The starting design was an antibody Fv of 228 residues, modelled against a luciferase domain-containing protein from Bacillales.

Target sequence: MKQSKRDFLMEQLLLWPGVTVQPHRFGGDEFVLDGKEIGHLHGDHLVDLMLTKPVRDRVVEAGLASPHHIYPDSGWVSVYLKTTEDVKQAIELLRMNYERIEKSRKA

Starting design: VH: QVQLQQWGAGLLKPSETLSLTCAVYGGSLSDGYWSWIRQPPGKGLEWIGEIMHTGTTNYNPSLKSRVTMSVDTSKNQFSLKVSSVTAADTAVYFCARRTEELGGMDVWGKGTTVTVSS VL: QSVLTQPPSASGTPGQRVSISCSGSSSRFRARLVWWYQQLPGTAPKLLIFFGNNRPSGVPDRFSGSKSGTSASLAISGLRSEDEADYYCAALDTRVSPIVFGTGTKVTVL

Predicted structure:
Amino acid sequence: MKQSKRDFLMEQLLLWPGVTVQPHRFGGDEFVLDGKEIGHLHGDHLVDLMLTKPVRDRVVEAGLASPHHIYPDSGWVSVYLKTTEDVKQAIELLRMNYERIEKSRKA
Amino acid sequence: QVQLQQWGAGLLKPSETLSLTCAVYGGSLSDGYWSWIRQPPGKGLEWIGEIMHTGTTNYNPSLKSRVTMSVDTSKNQFSLKVSSVTAADTAVYFCARRTEELGGMDVWGKGTTVTVSS
Amino acid sequence: QSVLTQPPSASGTPGQRVSISCSGSSSRFRARLVWWYQQLPGTAPKLLIFFGNNRPSGVPDRFSGSKSGTSASLAISGLRSEDEADYYCAALDTRVSPIVFGTGTKVTVL
Repeated sequence: MKQSKRDFLMEQLLLWPGVTVQPHRFGGDEFVLDGKEIGHLHGDHLVDLMLTKPVRDRVVEAGLASPHHIYPDSGWVSVYLKTTEDVKQAIELLRMNYERIEKSRKA
Repeated sequence: QVQLQQWGAGLLKPSETLSLTCAVYGGSLSDGYWSWIRQPPGKGLEWIGEIMHTGTTNYNPSLKSRVTMSVDTSKNQFSLKVSSVTAADTAVYFCARRTEELGGMDVWGKGTTVTVSS
Repeated sequence: QSVLTQPPSASGTPGQRVSISCSGSSSRFRARLVWWYQQLPGTAPKLLIFFGNNRPSGVPDRFSGSKSGTSASLAISGLRSEDEADYYCAALDTRVSPIVFGTGTKVTVL
């Protein structure tokens, strides 16, 4: 049986220590670490996440994600999940946010 | 600009524990992800792992059972231990800084040669 | 473990273009977030390319990265004698996010 893109992505992120999933307030699934959003998933087709603006600009310029469909001048990016490659791209970007949140914790 | 200085014992016998330390100058441990990489003689680079100032680690799965990393935030230093060494652990060991902005290791120590006697 | 395969060597004469490939040995590798490092003889590696095609400050624009499907490439245009070095790609293993280096390529000028 093929695993959905949603189920695969959730399975991978839940392996990361401290990550939890909660309903996103506009629908979908929100990934959280230390009370902060890593990113969120809309159904089986779209991941949105917020990067720092400098990183967002480099990522969008390199063609690794799209500007956010509502907030195109912000740190938000969108990854449209058309292929398994897109899911892996989303996971790599979500990992960057996980690392940033973890680094910002008090020691 | 950030600079890294590393040190540790360079000659070990089999079964001993390798111990290396890296000091960070011109920046804070809180500003990066702190990595160890090794390179056996005449061979390629192998990522060992990284540590954050919080103590959180991410290790190469092939080495995880023998590797421990730590930080000393008061000294602005991070350290590597590799237990139960063998001749296969003979390598030059590098510390490095990885940043979110580049995603890669942009500042490297000069390396420490570690030889494990056969 | 995941392996990033590079040709063991590449060569060119001064002024030529040299290209180095980097590809995964398994279907799980994707070359979207790729880094390249240059290691001059007897020195620590230096970050040359990040996020596939971005250059850190101070890296000449004759170094460029590209990606195609499951592989990435580094190109050195206008080859110079000081480019003689070992070159390593790096990428993430997406299952647990450890950094993986490629096997390395020795570039020889002439």

Binder residues are labelled VH or VL, and numbering is sequential along each chain rather than by an antibody scheme. The structures and binding effects described here, however plausible, were computed and not measured.

The Fv sat on a largely helical face of the target. VH covered the stretch from target Glu99 to Arg105, with salt bridges from VH Arg98 to target Glu99 and from VH Glu100 to target Arg100. CDR-L1 and CDR-L3 lay along target Glu85 to Arg95, while VL Phe50, Phe51 and Asn54 gathered around target Arg58. Each trial was built on and compared with the best design so far, called the parent.

## Trial 1: VH Thr54

VH threonine 54 to serine trimmed a CDR-H2 residue that hydrogen-bonded to target Glu102 and rested against Arg105. The predicted outcome, relative to the parent, was a large loss. The variant could not be placed reliably, but in this parent the methyl group may have steadied the hydrogen bond.

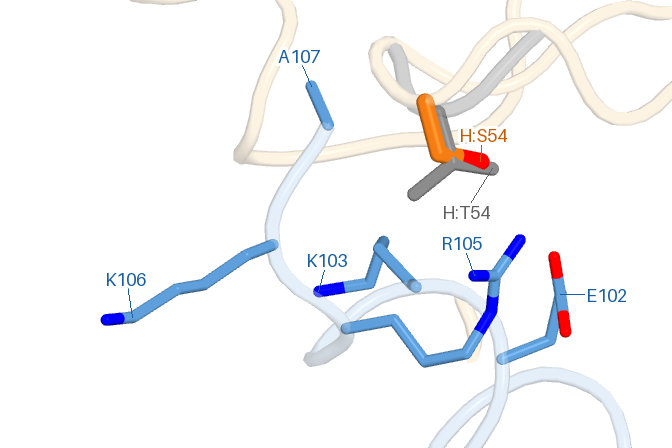
VH threonine 54 to serine, overlaid on the parent's pose, with the old side chain gray, the new one orange and target residues, including Glu102 and Arg105, blue. These views use one predicted model apiece and draw its polar contacts as dashes; the text counts only contacts that most of the models share.

## Trial 2: VL Phe51

VL phenylalanine 51 to valine removed a CDR-L2 ring that lay against target Arg58 and Met96. With the parent as the baseline, it lowered predicted affinity. No dependable pose emerged; valine was probably too short to span both side chains.

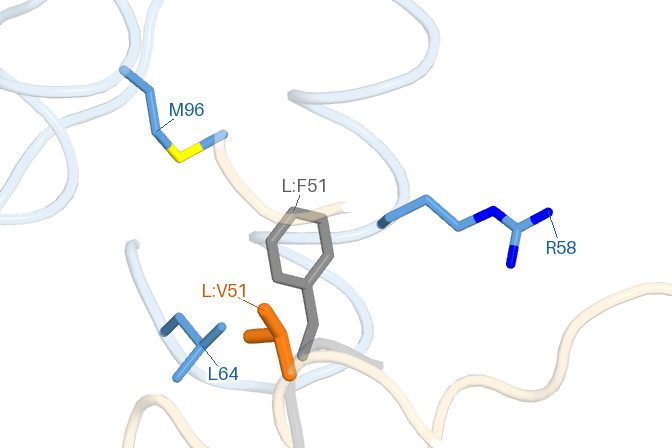
VL phenylalanine 51 to valine, overlaid on the parent's pose near target Arg58, Leu64 and Met96.

## Trial 3: VH Arg98

VH arginine 98 to methionine replaced the CDR-H3 salt-bridge partner of target Glu99. Carrying it, the Fv was predicted to be a far weaker binder than the parent. Its placement was uncertain, but losing the positive charge plausibly left target Glu99 uncompensated beside VH Glu50.

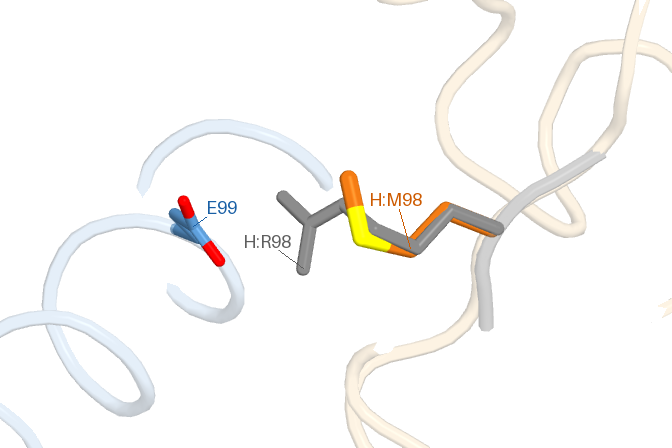
VH arginine 98 to methionine, overlaid on the parent's pose near target Glu99.

## Trial 4: VH Tyr33

VH tyrosine 33 to phenylalanine altered a CDR-H1 residue that contacted target Glu99 and Lys103 and hydrogen-bonded to the backbone of Glu99 and Arg100. The variant's modelled binding underperformed the parent's. Its contacts were unresolved, though a loss with the ring retained suggested that the hydroxyl mattered.

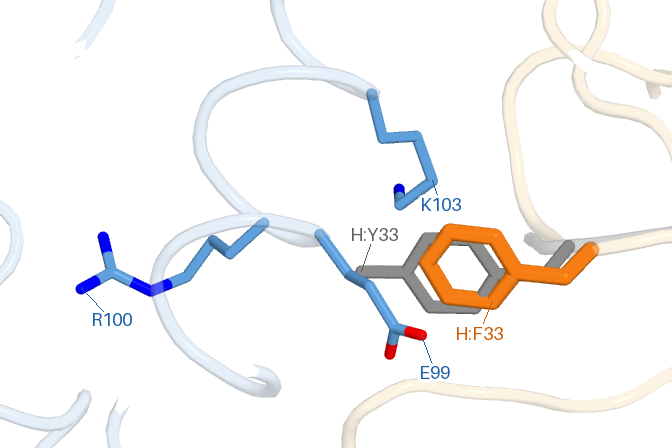
VH tyrosine 33 to phenylalanine, with target Glu99, Arg100 and Lys103.

## Trial 5: VH Gly32

VH glycine 32 to glutamine added a side chain where CDR-H1 only grazed target Lys103. With this substitution, affinity was expected to fall sharply. No trustworthy pose resulted; the loop may have needed glycine's small size or backbone freedom.

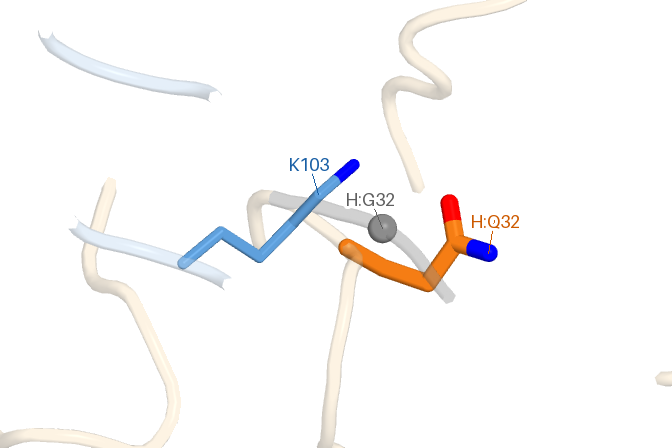
VH glycine 32 to glutamine, with target Lys103.

## Trial 6: VL Ser27 and Thr94

VL serine 27 to glutamate came with VL threonine 94 to arginine. The serine's backbone had hydrogen-bonded to target Lys88, and the threonine, in CDR-L3, had leaned on target Glu92. In the prediction, the pair appeared to compromise binding severely. Without a reliable pose, contacts could not explain the loss, and neither substitution could be blamed alone.

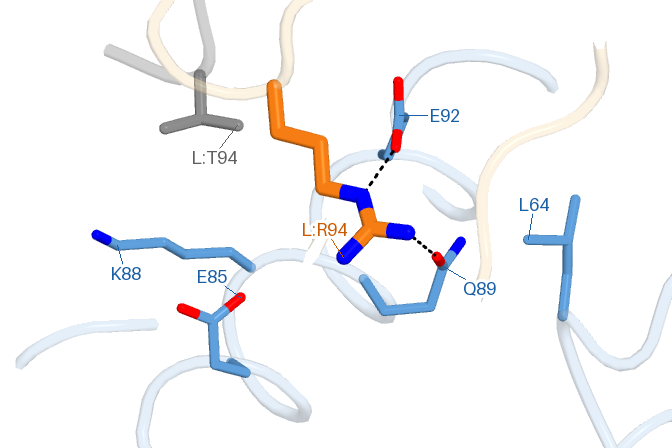
VL threonine 94 to arginine, with target residues including Lys88, Gln89 and Glu92.

## Trial 7: VL Arg30

VL arginine 30 to serine shortened a CDR-L1 residue that formed a salt bridge with target Glu85 but lay near the like-charged Lys88. Against the parent, the computed outcome was a large gain, and the variant became the new parent.

VL Ser30 nestled against target Lys88 and Gln89 and hydrogen-bonded to Glu92 through both backbone and side chain. VL Arg32 gained a hydrogen bond to target Gln89. This closer fit, perhaps with less repulsion, apparently outweighed the contacts lost by VH His53, Thr54 and Thr56 with target Lys103, Arg105 and Glu102, respectively.

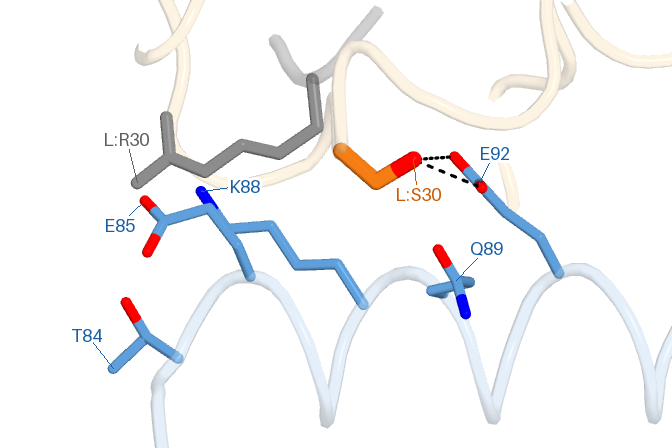
VL arginine 30 to serine, with target Glu85, Lys88, Gln89 and Glu92.

## Trial 8: VL Arg28 and Arg32

VL arginine 28 to leucine was paired with VL arginine 32 to methionine. The first arginine had only brushed target Lys88 and Glu92; the second had contacted target Glu85, hydrogen-bonded to Gln89 and formed a salt bridge with Asp86. Relative to the parent, the pair lowered predicted affinity.

The leucine met target Phe8 and Gln12, and the methionine met target Leu64 and Gln89. That packing may not have repaid the lost polar bonds, although neither substitution was tested alone.

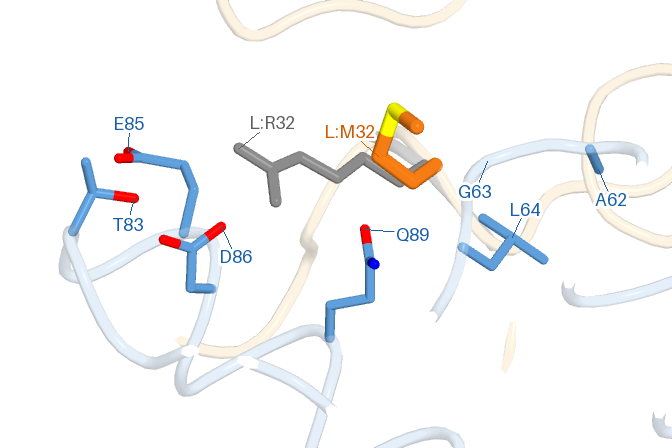
VL arginine 32 to methionine, with target Leu64, Glu85, Asp86 and Gln89.

## Trial 9: VL Ser26

VL serine 26 to lysine lengthened a CDR-L1 residue in faint contact with target Lys88. Carrying it, the Fv was predicted to bind much like the parent, which was kept. The lysine hydrogen-bonded to target Lys88 through its backbone, so its side chain probably added little.

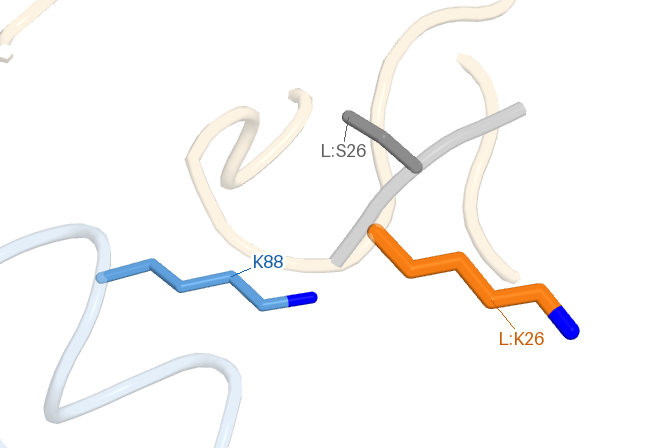
VL serine 26 to lysine, with target Lys88.

## Trial 10: VL Ser27

VL serine 27 to asparagine changed a residue whose backbone hydrogen-bonded to target Lys88. The variant's computed binding paralleled the parent's, and it was not carried forward. The asparagine only skimmed target Phe8 and Lys88, while VL Ser97 gained contact with target Arg95. The hydrogen bond seemed dispensable.

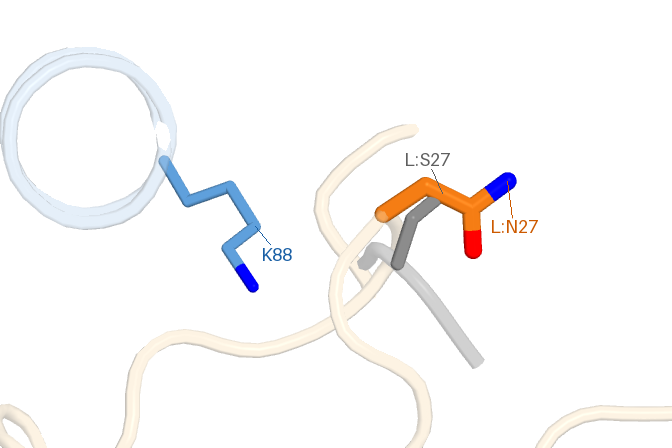
VL serine 27 to asparagine, with target Lys88.

## Trial 11: VL Thr94

VL threonine 94 to glycine removed a side chain lying against target Ile91 and Glu92, at a position whose backbone hydrogen-bonded to target Trp16. With this substitution, affinity was expected to hold steady, and the parent stayed. Glycine kept the backbone bond and VL Arg95 added another to target Trp16, possibly offsetting the lost packing.

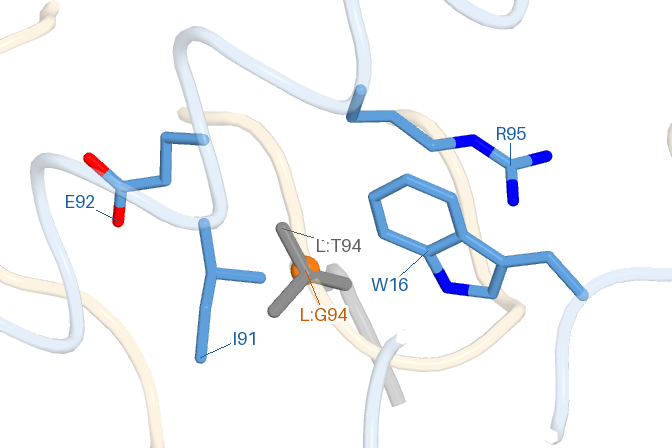
VL threonine 94 to glycine, with target Trp16, Ile91, Glu92 and Arg95.

## Trial 12: VH Thr54

VH threonine 54 to glutamate put a charge at a position now only loosely touching target Glu102, Lys103, Arg105 and Ala107. As modelled, it appeared to compromise binding badly. The pose was uncertain, but a longer, acidic side chain may have crowded the site or repelled target Glu102.

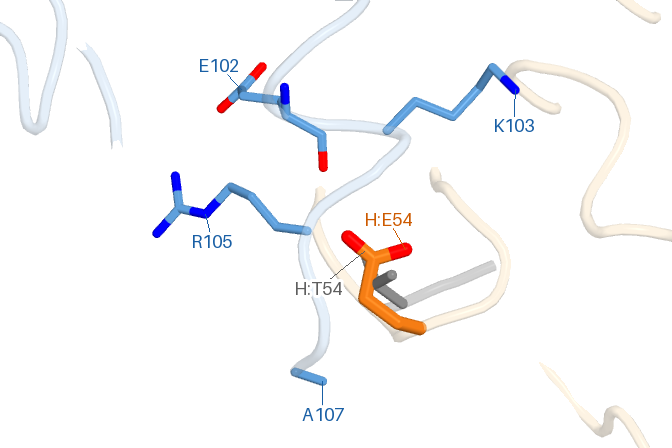
VH threonine 54 to glutamate, overlaid on the parent's pose near target Glu102, Lys103 and Arg105.

## Trial 13: VH Thr54

VH threonine 54 to serine was tried again, in a parent whose threonine no longer hydrogen-bonded to target Glu102. The predicted outcome against that parent was a gain, and the substitution was carried forward.

The serine settled against target Arg105, while VH Thr56 packed against target Glu102 and VH Asn58 hydrogen-bonded to it. The same substitution had fared very poorly in trial 1, and the two parents differed only at VL position 30. That change may have shifted the Fv enough for a smaller residue to suit CDR-H2.

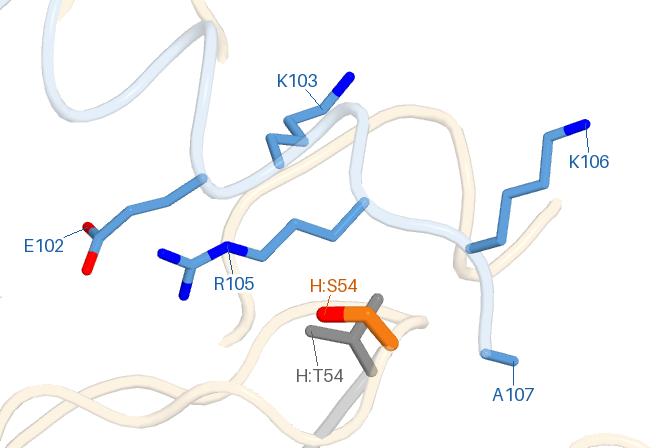
VH threonine 54 to serine, with target Glu102, Lys103 and Arg105.

## Trial 14: VL Arg28 and Ile99

VL arginine 28 to glutamine came with VL isoleucine 99 to arginine. The old arginine had scarcely reached target Glu92, and the isoleucine, in CDR-L3, had no consistent target contact. With the parent as the baseline, the pair raised predicted affinity, and both were kept.

VL Gln28 hydrogen-bonded to target Gln12, and VL Arg99 formed a salt bridge with target Glu99. VH Asn58 gained a hydrogen bond to target Arg95. VL Thr94 lost its backbone bond and moved its packing from target Ile91 and Glu92 to Trp16 and Arg95. Either substitution, or both, could have supplied the gain.

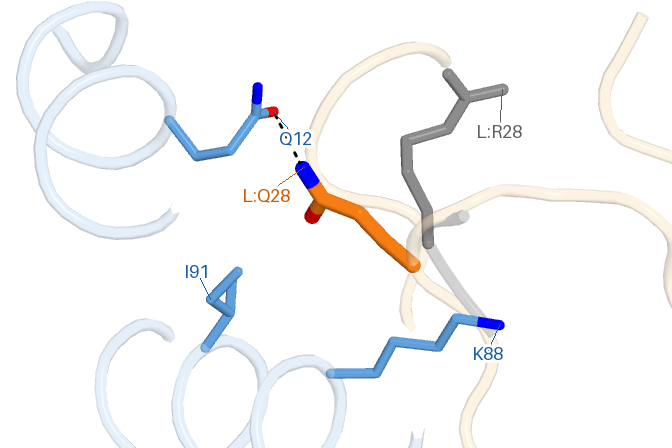
VL arginine 28 to glutamine, with target Gln12, Lys88 and Ile91.

## Trial 15: VL Ser26

VL serine 26 to threonine added a methyl group to a residue just within reach of target Lys88. Carrying it, the Fv was predicted to bind no differently from the parent, which was retained. The threonine made no lasting contact, consistent with a peripheral position, though the VL Ser27 backbone gained a hydrogen bond to target Lys88.

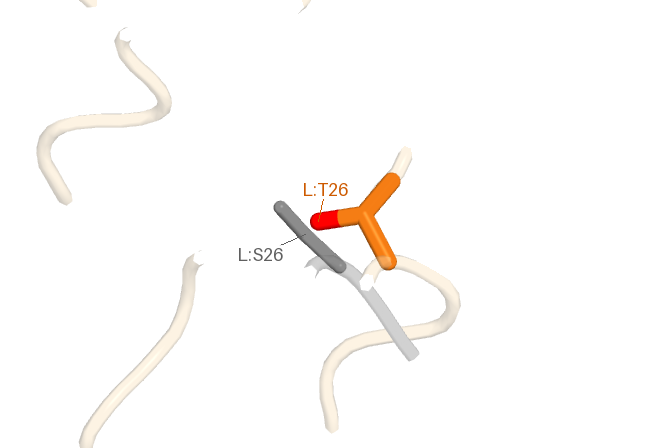
VL serine 26 to threonine, with no target residue close enough to draw.

## Trial 16: VL Ser30

VL serine 30 to arginine restored the starting residue where serine contacted target Lys88 and Gln89 and hydrogen-bonded to Glu92. The variant's modelled binding underperformed the parent's, so serine stayed.

Arginine regained its salt bridge with target Glu85, but VL Arg32 lost its bridge to target Asp86 and VL Gln28 its bond to target Gln12. The long side chain probably disturbed the seating of CDR-L1.

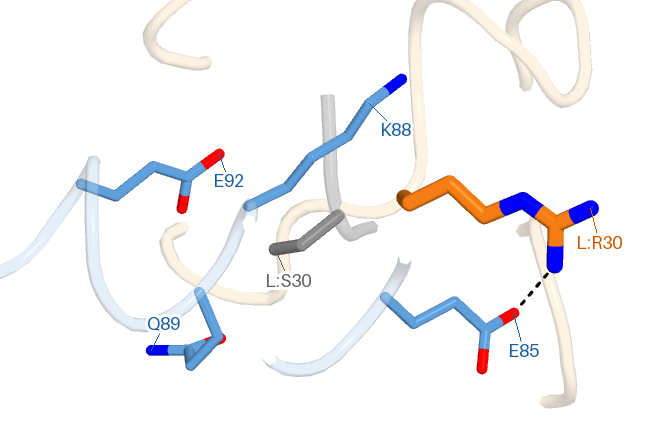
VL serine 30 to arginine, with target Glu85, Lys88, Gln89 and Glu92.

## Trial 17: VL Arg95

VL arginine 95 to tyrosine replaced a CDR-L3 residue in marginal contact with target Gln12. In the prediction it appeared neutral, and it was not kept. Tyrosine touched the same residue just as lightly, suggesting that neither side chain contributed much.

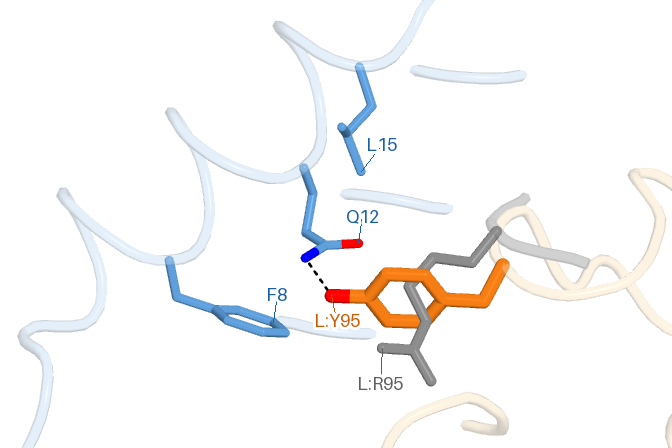
VL arginine 95 to tyrosine, with target Phe8, Gln12 and Leu15.

## The best design and what the target favored

The best design came from trial 14, with predicted binding far better than the start's. It carried VH threonine 54 to serine and, in VL, arginine 28 to glutamine, arginine 30 to serine and isoleucine 99 to arginine.

Final design: VH: QVQLQQWGAGLLKPSETLSLTCAVYGGSLSDGYWSWIRQPPGKGLEWIGEIMHSGTTNYNPSLKSRVTMSVDTSKNQFSLKVSSVTAADTAVYFCARRTEELGGMDVWGKGTTVTVSS VL: QSVLTQPPSASGTPGQRVSISCSGSSSQFSARLVWWYQQLPGTAPKLLIFFGNNRPSGVPDRFSGSKSGTSASLAISGLRSEDEADYYCAALDTRVSPRVFGTGTKVTVL

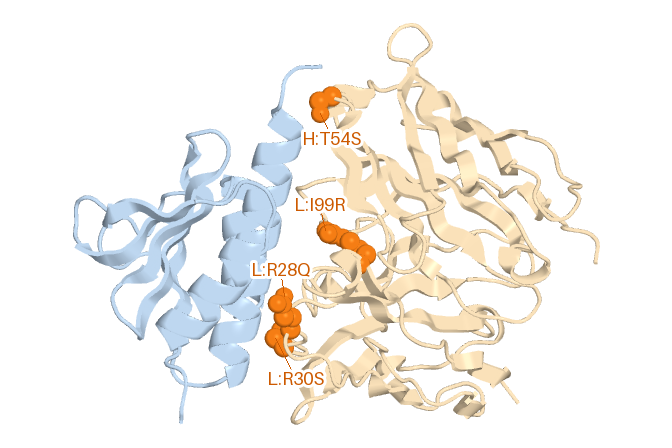
The final complex, with the target pale blue, the binder pale orange and the side chains that differ from the start as orange spheres.

Around target Glu99, the predictions favored a positive charge at VH 98 and a tyrosine at VH 33, whose hydroxyl could reach the target backbone. Arginine at VL 99 and glutamine at VL 28 were favored as a pair. Along target Glu85 to Glu92, the preference was for a small hydrogen-bonding residue at VL 30 and, less certainly, arginine at VL 32. Target Arg58 and Met96 were better served by an aromatic ring at VL 51 than by valine.

The predictions also favored keeping glycine at VH 32, and serine at VH 54 only once VL Ser30 was present. They argued against glutamate at VH 54, arginine at VL 30 despite its salt bridge, the hydrophobic pair at VL 28 and 32, and glutamate at VL 27 combined with arginine at VL 94. The single substitutions tried at VL 26, 27, 94 and 95 made little predicted difference.